Engineer: The target is a reverse transcriptase zinc-binding domain-containing protein from Coniophora puteana, possibly just one domain of it.

Its sequence is: MKLIQSFPRRKTAVLTQLRTRRLPLNQHLHRIGKRDDPHCEHCPDLDETVRHYLFSCPRWGRARQALMFSLGRDAFTESHLLNDPNGIKEVMKFVDQTGRFRSTFGSVRRTLYSGT

The starting design, a 71-residue minibinder, is: SAELNRLLDELHDEMARLLGRIRSRAEAEAYARRFRRRVRNAPPSARRAFQATFPFFELGIRSRLEELARQ

Predicted complex (target, then binder):
Amino acid sequence: MKLIQSFPRRKTAVLTQLRTRRLPLNQHLHRIGKRDDPHCEHCPDLDETVRHYLFSCPRWGRARQALMFSLGRDAFTESHLLNDPNGIKEVMKFVDQTGRFRSTFGSVRRTLYSGT
Amino acid sequence: SAELNRLLDELHDEMARLLGRIRSRAEAEAYARRFRRRVRNAPPSARRAFQATFPFFELGIRSRLEELARQ
């Protein structure tokens, strides 16, 4: 099915970008010249880093709650989220639940697939 | 700022370690009070960001206490 074929490729790209800090969050976009500043739009005093996205930004509190309900204490551990099969499954749900990349799908898709 | 991000990352890593070491309700309550003091005493520029981490930490503590209660 077309959906199944595109879904694993997209998830693999997102996971690789999370692990390598190349997810198109504002810190990365600033580093590669696509944006004038690295700041989180909800937390202007902070840079939008992978860790800020996963653990700190209150904008994603509901998705982070779901992560905690599924993983318990392991939701606090970046290594678990990025390397354990259950952690990986749940962090991919987190990315989808935040919708952070939904409205810029075209631009995000290019960045996600072109990030090496 | 990047320094503020670093402070929050350090706070988060401390929380993760503390959750794994809690063995009693008394310890959980002491760590929760310690965290509230850190938020209260945070630099003004950091305080809102520190406050935002509190609900996630409280869920972690509750999850840990439920684990211990089942033992």

How does it sit?

Analyst: All structures and binding outcomes here are computed predictions, not laboratory measurements. The binder's first helix runs from the target's Asp45–Asp47 loop past Arg51 to Phe55 and Phe76. Its third helix lies across the target's Arg64, Gln65 and Met68 and reaches Arg73.

Engineer: What happens with the binder swaps Ala2 to Arg, Leu4 to Met and His12 to Trp?

Analyst: The variant is far inferior by the score. It has no reliable placement, so its contacts are unknown. Previously, Ala2 grazed target Asp47, Leu4 rested on target Asp45 and Leu46, and His12 lay against target Phe55 and Phe76, hydrogen bonding to the Phe76 backbone. Tryptophan may be too bulky there, but no swap is isolated.

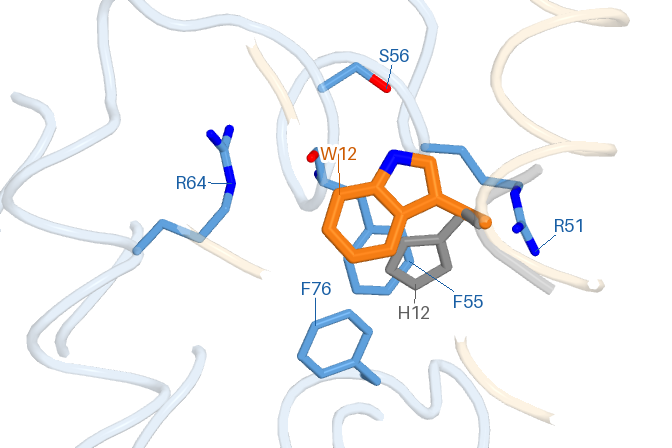
His12 to Trp, overlaid on the earlier pose near target Phe55 and Phe76, with the old side chain gray, the new orange and target residues blue. Dashes in these pictures mark polar contacts in a single prediction; a bond that most other predictions lack is treated as absent in the text.

Engineer: And Met15 to Gln, in the first helix?

Analyst: That is predicted to boost binding, and it becomes the working design. Methionine leaned on target Phe76, whereas glutamine only brushes it, and binder Ala52 leaves target Pro58. Those losses don't explain the gain, though a polar side chain may suit a partly exposed position.

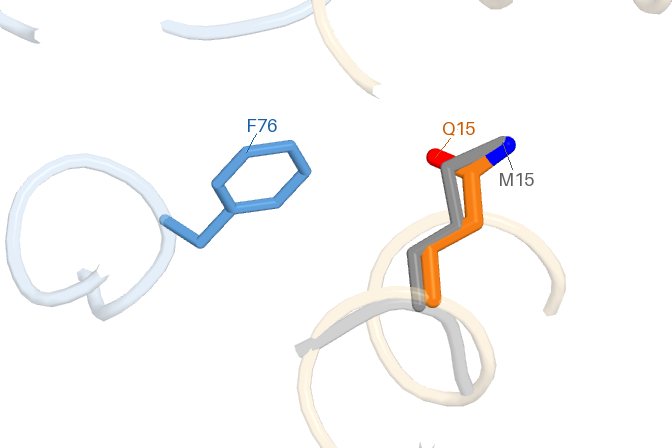
Met15 to Gln beside target Phe76.

Engineer: From there, what about Ser1 to Gly, His12 to Met and Gln15 to Phe?

Analyst: Together they are computed to be unfavorable. Glycine keeps the backbone hydrogen bond to target Asp45, and Phe15 settles against target Phe76. Met12 also touches Phe76, but lacks histidine's hydrogen bond and its contact with target Phe55. That loss may matter, although the blame can't be divided.

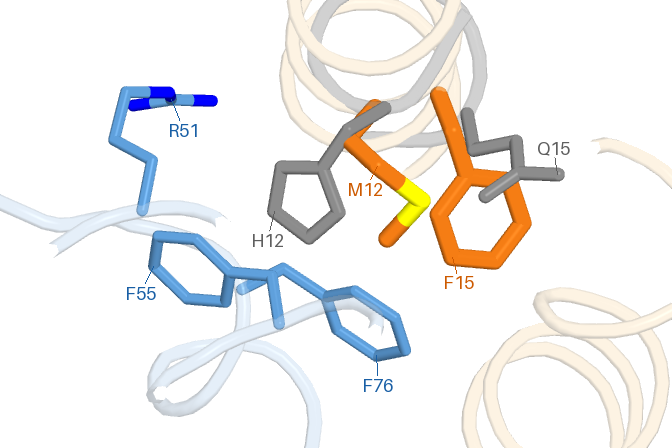
His12 to Met and Gln15 to Phe near target Arg51, Phe55 and Phe76.

Engineer: How does Gly60 to Ser fare in the third helix?

Analyst: It is predicted to bind more weakly. Glycine only skimmed target Met68 and Phe76. Serine presses on Phe76, while binder Leu19 loses target Arg73. Even a small side chain may nudge the helices out of their fit.

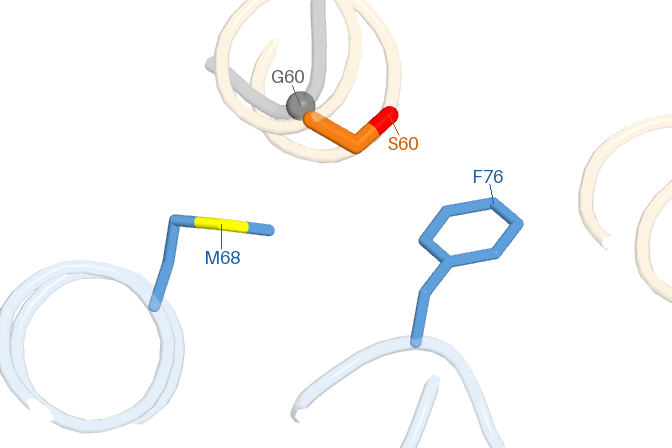
Gly60 to Ser with target Met68 and Phe76.

Engineer: Take Ala16 to Glu, Arg23 to Gln and Ser63 to Ala.

Analyst: This variant is superior by the score, so the working design gains all three. Glu16 keeps alanine's contact with target Phe76 and extends to target Thr77, forming a hydrogen bond. Ala63 stays against target Gly72 but gives up serine's bond to the target's Arg73 backbone. Position 23 makes no lasting contact either way. The new bond and alanine's preference for helices could both help, but neither is tested alone.

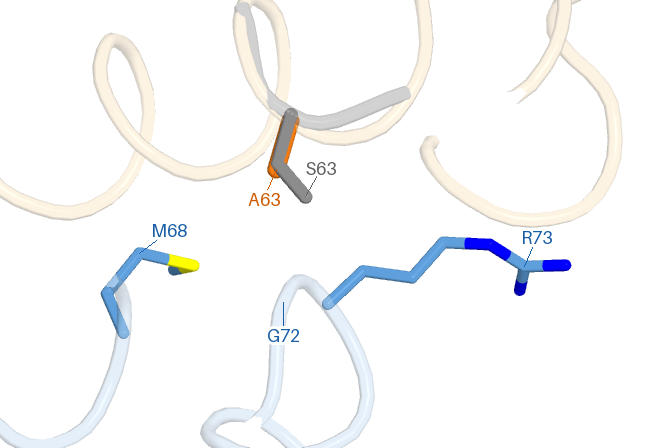
Ser63 to Ala near target Met68, Gly72 and Arg73.

Engineer: What does Thr53 to Asn do?

Analyst: It is predicted to diminish binding sharply. Neither third-helix residue holds a contact with the target, although nearby binder Phe56 loses target Ala75. The contacts hardly account for so large a drop; asparagine may unsettle the helix carrying Phe56.

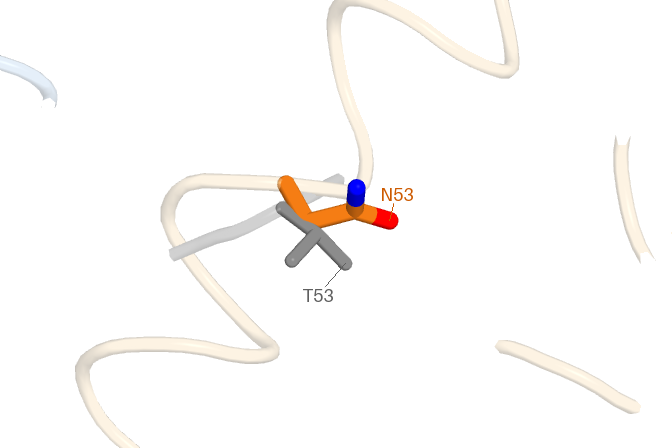
Thr53 to Asn, with no target residue close enough to draw.

Engineer: And Asn5 to Arg, early in the first helix?

Analyst: That swap is computed to be highly unfavorable. Asparagine nestled against target Leu46 and Asp47 and hydrogen bonded to the Asp47 backbone. Arginine merely grazes target Gln27, and binder Ser1 and Leu4 let go of the loop. Binder Arg48 gains a salt bridge to target Asp45, evidently without compensating. The short amide seems to fasten this end of the helix.

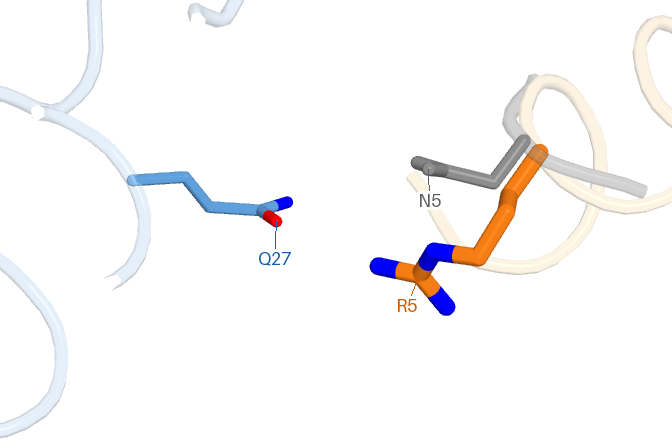
Asn5 to Arg near target Gln27, with the old binder overlaid on the new pose.

Engineer: How about Ala2 to Pro?

Analyst: It is predicted to be neutral and isn't kept. Both residues just brush target Asp47, and proline is often tolerated at the start of a helix.

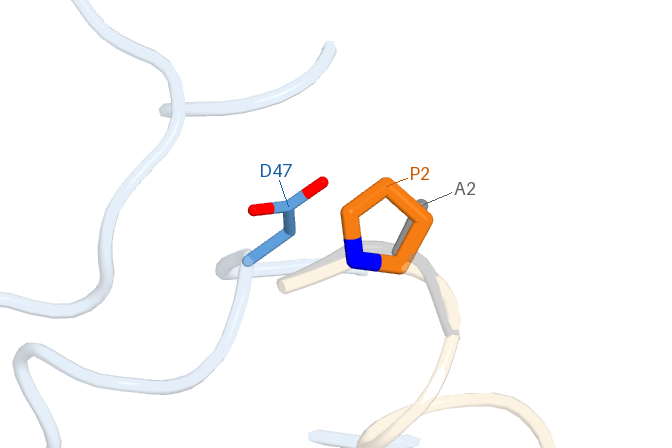
Ala2 to Pro beside target Asp47.

Engineer: Suppose Ala2 to Pro comes with Leu11 to Phe and Arg34 to Glu.

Analyst: The combination is inferior by the score. Pro2 again skims target Asp47, while positions 11 and 34 stay clear of the target before and after. Since proline alone is neutral, suspicion falls on the others, perhaps through the binder's own fold.

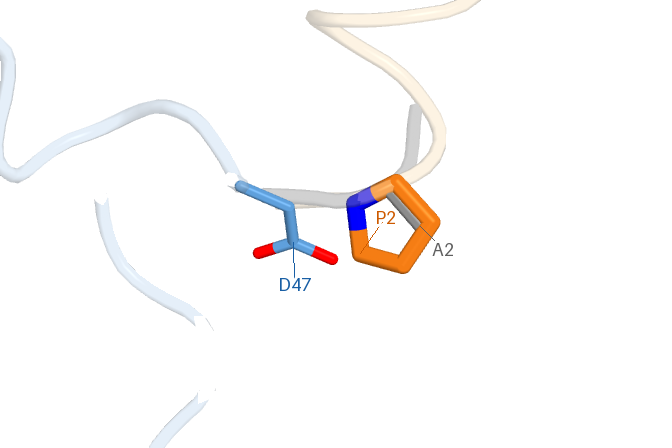
Ala2 to Pro in this variant, beside target Asp47.

Engineer: What of His12 to Phe, Gln15 to Ala and Leu59 to Phe?

Analyst: Predicted binding is much weaker. Phe12 keeps target Phe55 and adds Ser56, but loses Phe76 and the hydrogen bond, which its ring cannot form. Ala15 no longer reaches the target. Phe59 retains target Met68 while trading Gln65 for Gly72. Binder Phe57 also leaves target Phe76, so a loosened grip on that ring is a plausible shared cause.

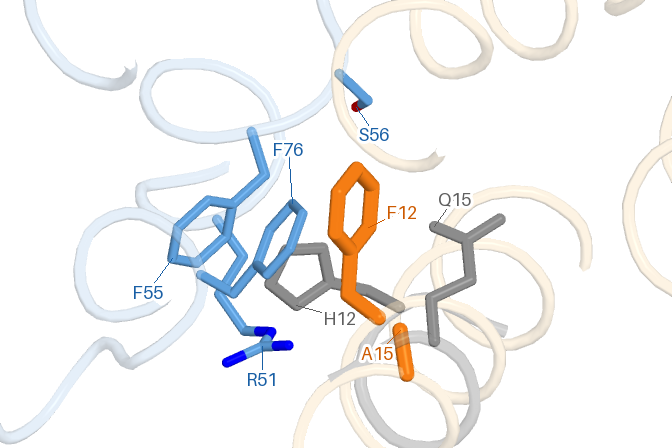
His12 to Phe and Gln15 to Ala near target Arg51, Phe55, Ser56 and Phe76.

Engineer: Does Asp9 to Glu change anything?

Analyst: Predicted binding is essentially unchanged, so Asp9 stays. Glutamate still lies against target Arg51 but loses aspartate's salt bridge and hydrogen bond. Binder Asp13 also pairs with that arginine, which may cushion the loss.

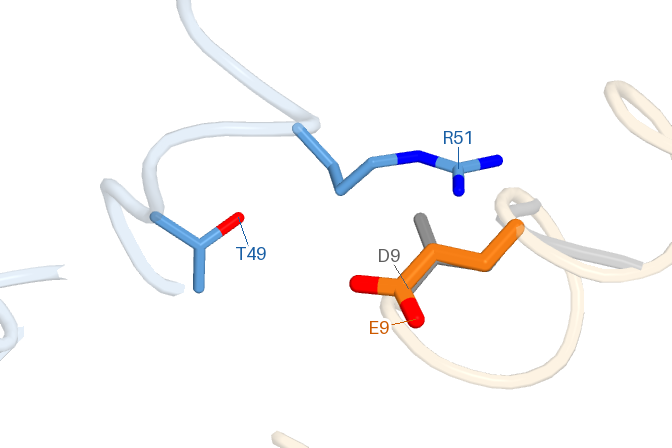
Asp9 to Glu near target Thr49 and Arg51.

Engineer: And the binder's Arg64 to Tyr, in the third helix?

Analyst: It is predicted to be strongly deleterious. Tyrosine removes a like-charge pairing with target Arg73 and hydrogen bonds to it, which sounds attractive. But binder Glu67 loses its salt bridge to Arg73, and binder Phe56 and Ala63 lose target Ala75 and Gly72, respectively. The ring may disturb more than it repairs.

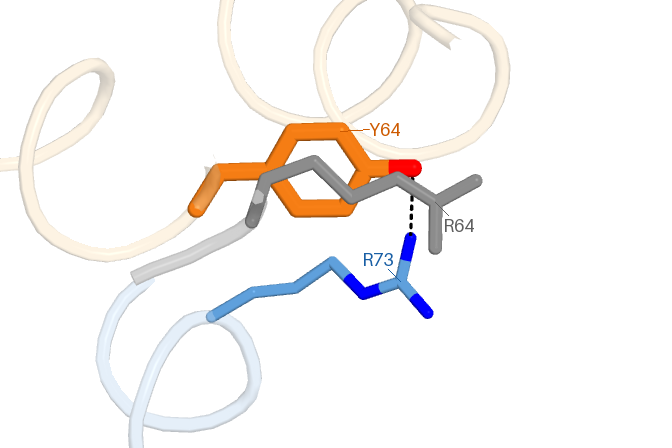
Binder Arg64 to Tyr beside target Arg73.

Engineer: What about Leu4 to Tyr, Gln15 to Glu and Glu67 to Asp?

Analyst: They are predicted to diminish binding greatly. Tyr4 keeps target Leu46 but loses Asp45, Glu15 moves against target Phe76, and Asp67 retains the salt bridge to target Arg73. Binder Leu59 and Ala63 lose target Gln65 and Gly72, respectively. The shorter acid might pull the third helix out of place, but the cause is unresolved.

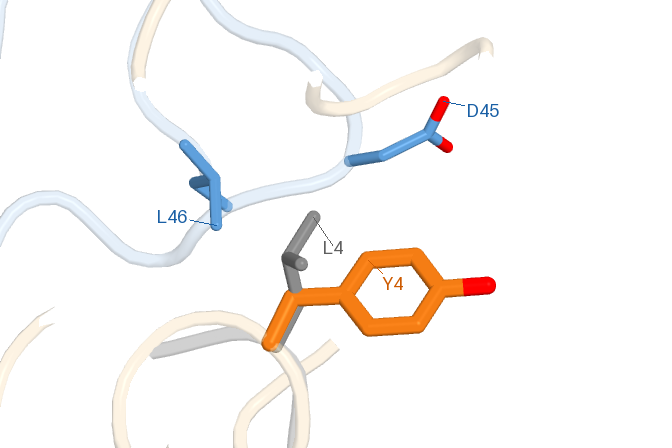
Leu4 to Tyr with target Asp45 and Leu46.

Engineer: How does Arg34 to Glu do by itself, in the second helix?

Analyst: It is about level by the score and isn't adopted. Neither side chain engages the target. With Ala2 to Pro also neutral, Leu11 to Phe becomes the likeliest cause of their earlier joint setback, though the swaps could interact.

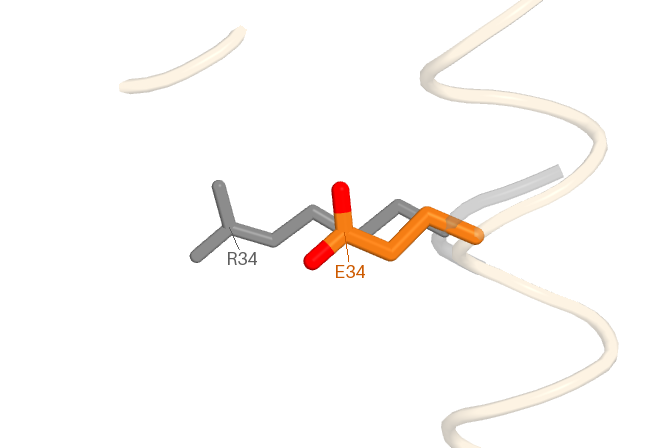
Arg34 to Glu, with no target residue within drawing range.

Engineer: Consider His12 to Ser, Glu16 to Val and Phe56 to Lys.

Analyst: That set is computed to be very unfavorable, and the variant finds no dependable position on the target. All three original residues touched target Phe76, and Phe56 also spanned target Arg64, Met68 and Ala75. Removing the hydrogen bonds of His12 and Glu16 while putting a charge into a largely hydrophobic patch probably undermines the center of the interface.

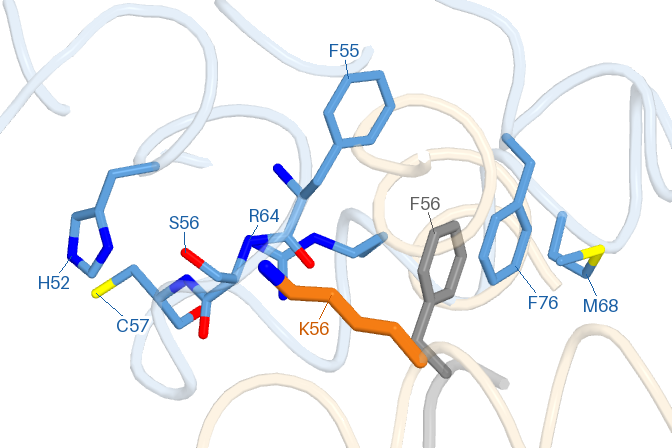
Phe56 to Lys, overlaid on the earlier pose near target Phe55, Arg64, Met68 and Phe76.

Engineer: And Gln15 to Met, Phe56 to Val and Leu59 to Met?

Analyst: This variant is predicted to bind far more weakly. Met15 returns to target Phe76, reversing an earlier favorable swap. Val56 keeps target Arg64 and Phe76 and adds Phe55, but misses Met68 and Ala75. Met59 adds target Arg64 to leucine's contacts. Binder Glu16 and Leu19 lose target Phe76. Valine may be too small for this patch, though its effect isn't isolated.

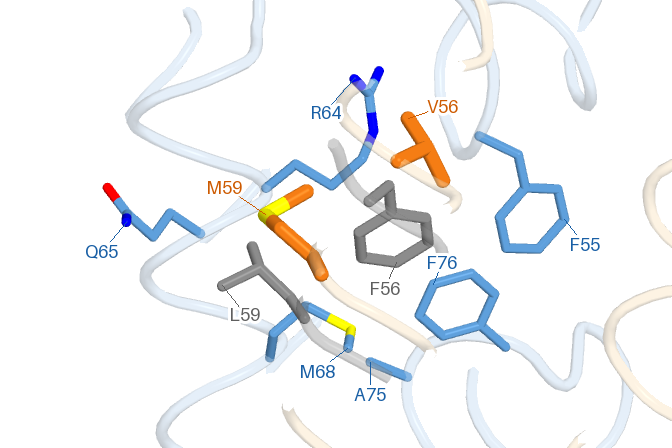
Phe56 to Val and Leu59 to Met near target Phe55, Arg64, Gln65, Met68, Ala75 and Phe76.

Engineer: Which design comes out best overall?

Analyst: The one carrying Met15 to Gln, Ala16 to Glu, Arg23 to Gln and Ser63 to Ala. It is predicted to bind more tightly than the start, with a confidently modelled interface.

Its sequence is: SAELNRLLDELHDEQERLLGRIQSRAEAEAYARRFRRRVRNAPPSARRAFQATFPFFELGIRARLEELARQ

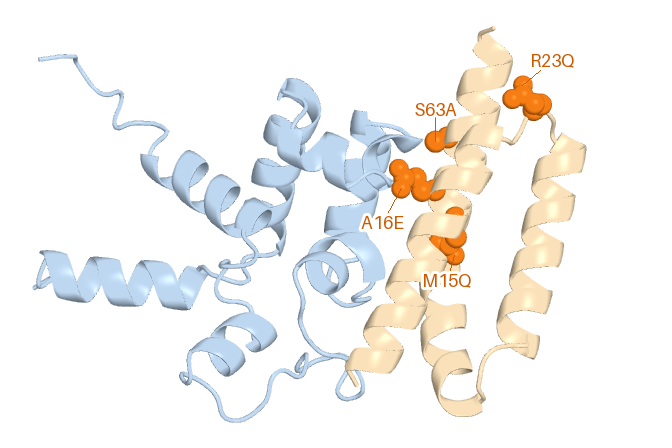
The final complex, with the target pale blue, the binder pale orange and the changed side chains as orange spheres.

Engineer: So what does this target want from a binder?

Analyst: The predictions favor surrounding target Phe76 with binder His12, Glu16, Leu19, Phe56 and Phe57. Position 12 appears to need a ring that can hydrogen bond, and 56 a large hydrophobic side chain, although both were changed only alongside other swaps. Glutamine is preferred to methionine at 15, and Glu16 supplies a bond to target Thr77.

At one end, the short amide of Asn5 holds the target's Leu46–Asp47 loop, helped by binder Leu4 and Leu8. Binder acids at 9 and 13 face target Arg51, with either acid tolerated at 9. At the other end, binder Leu59 covers target Met68, and Glu67 pairs with target Arg73.

The predictions also favor keeping the binder's Gly60, Thr53 and Arg64, and probably Leu11. Avoid arginine at 5, and be wary of gaining one contact or removing one charge clash at the cost of the surrounding fit.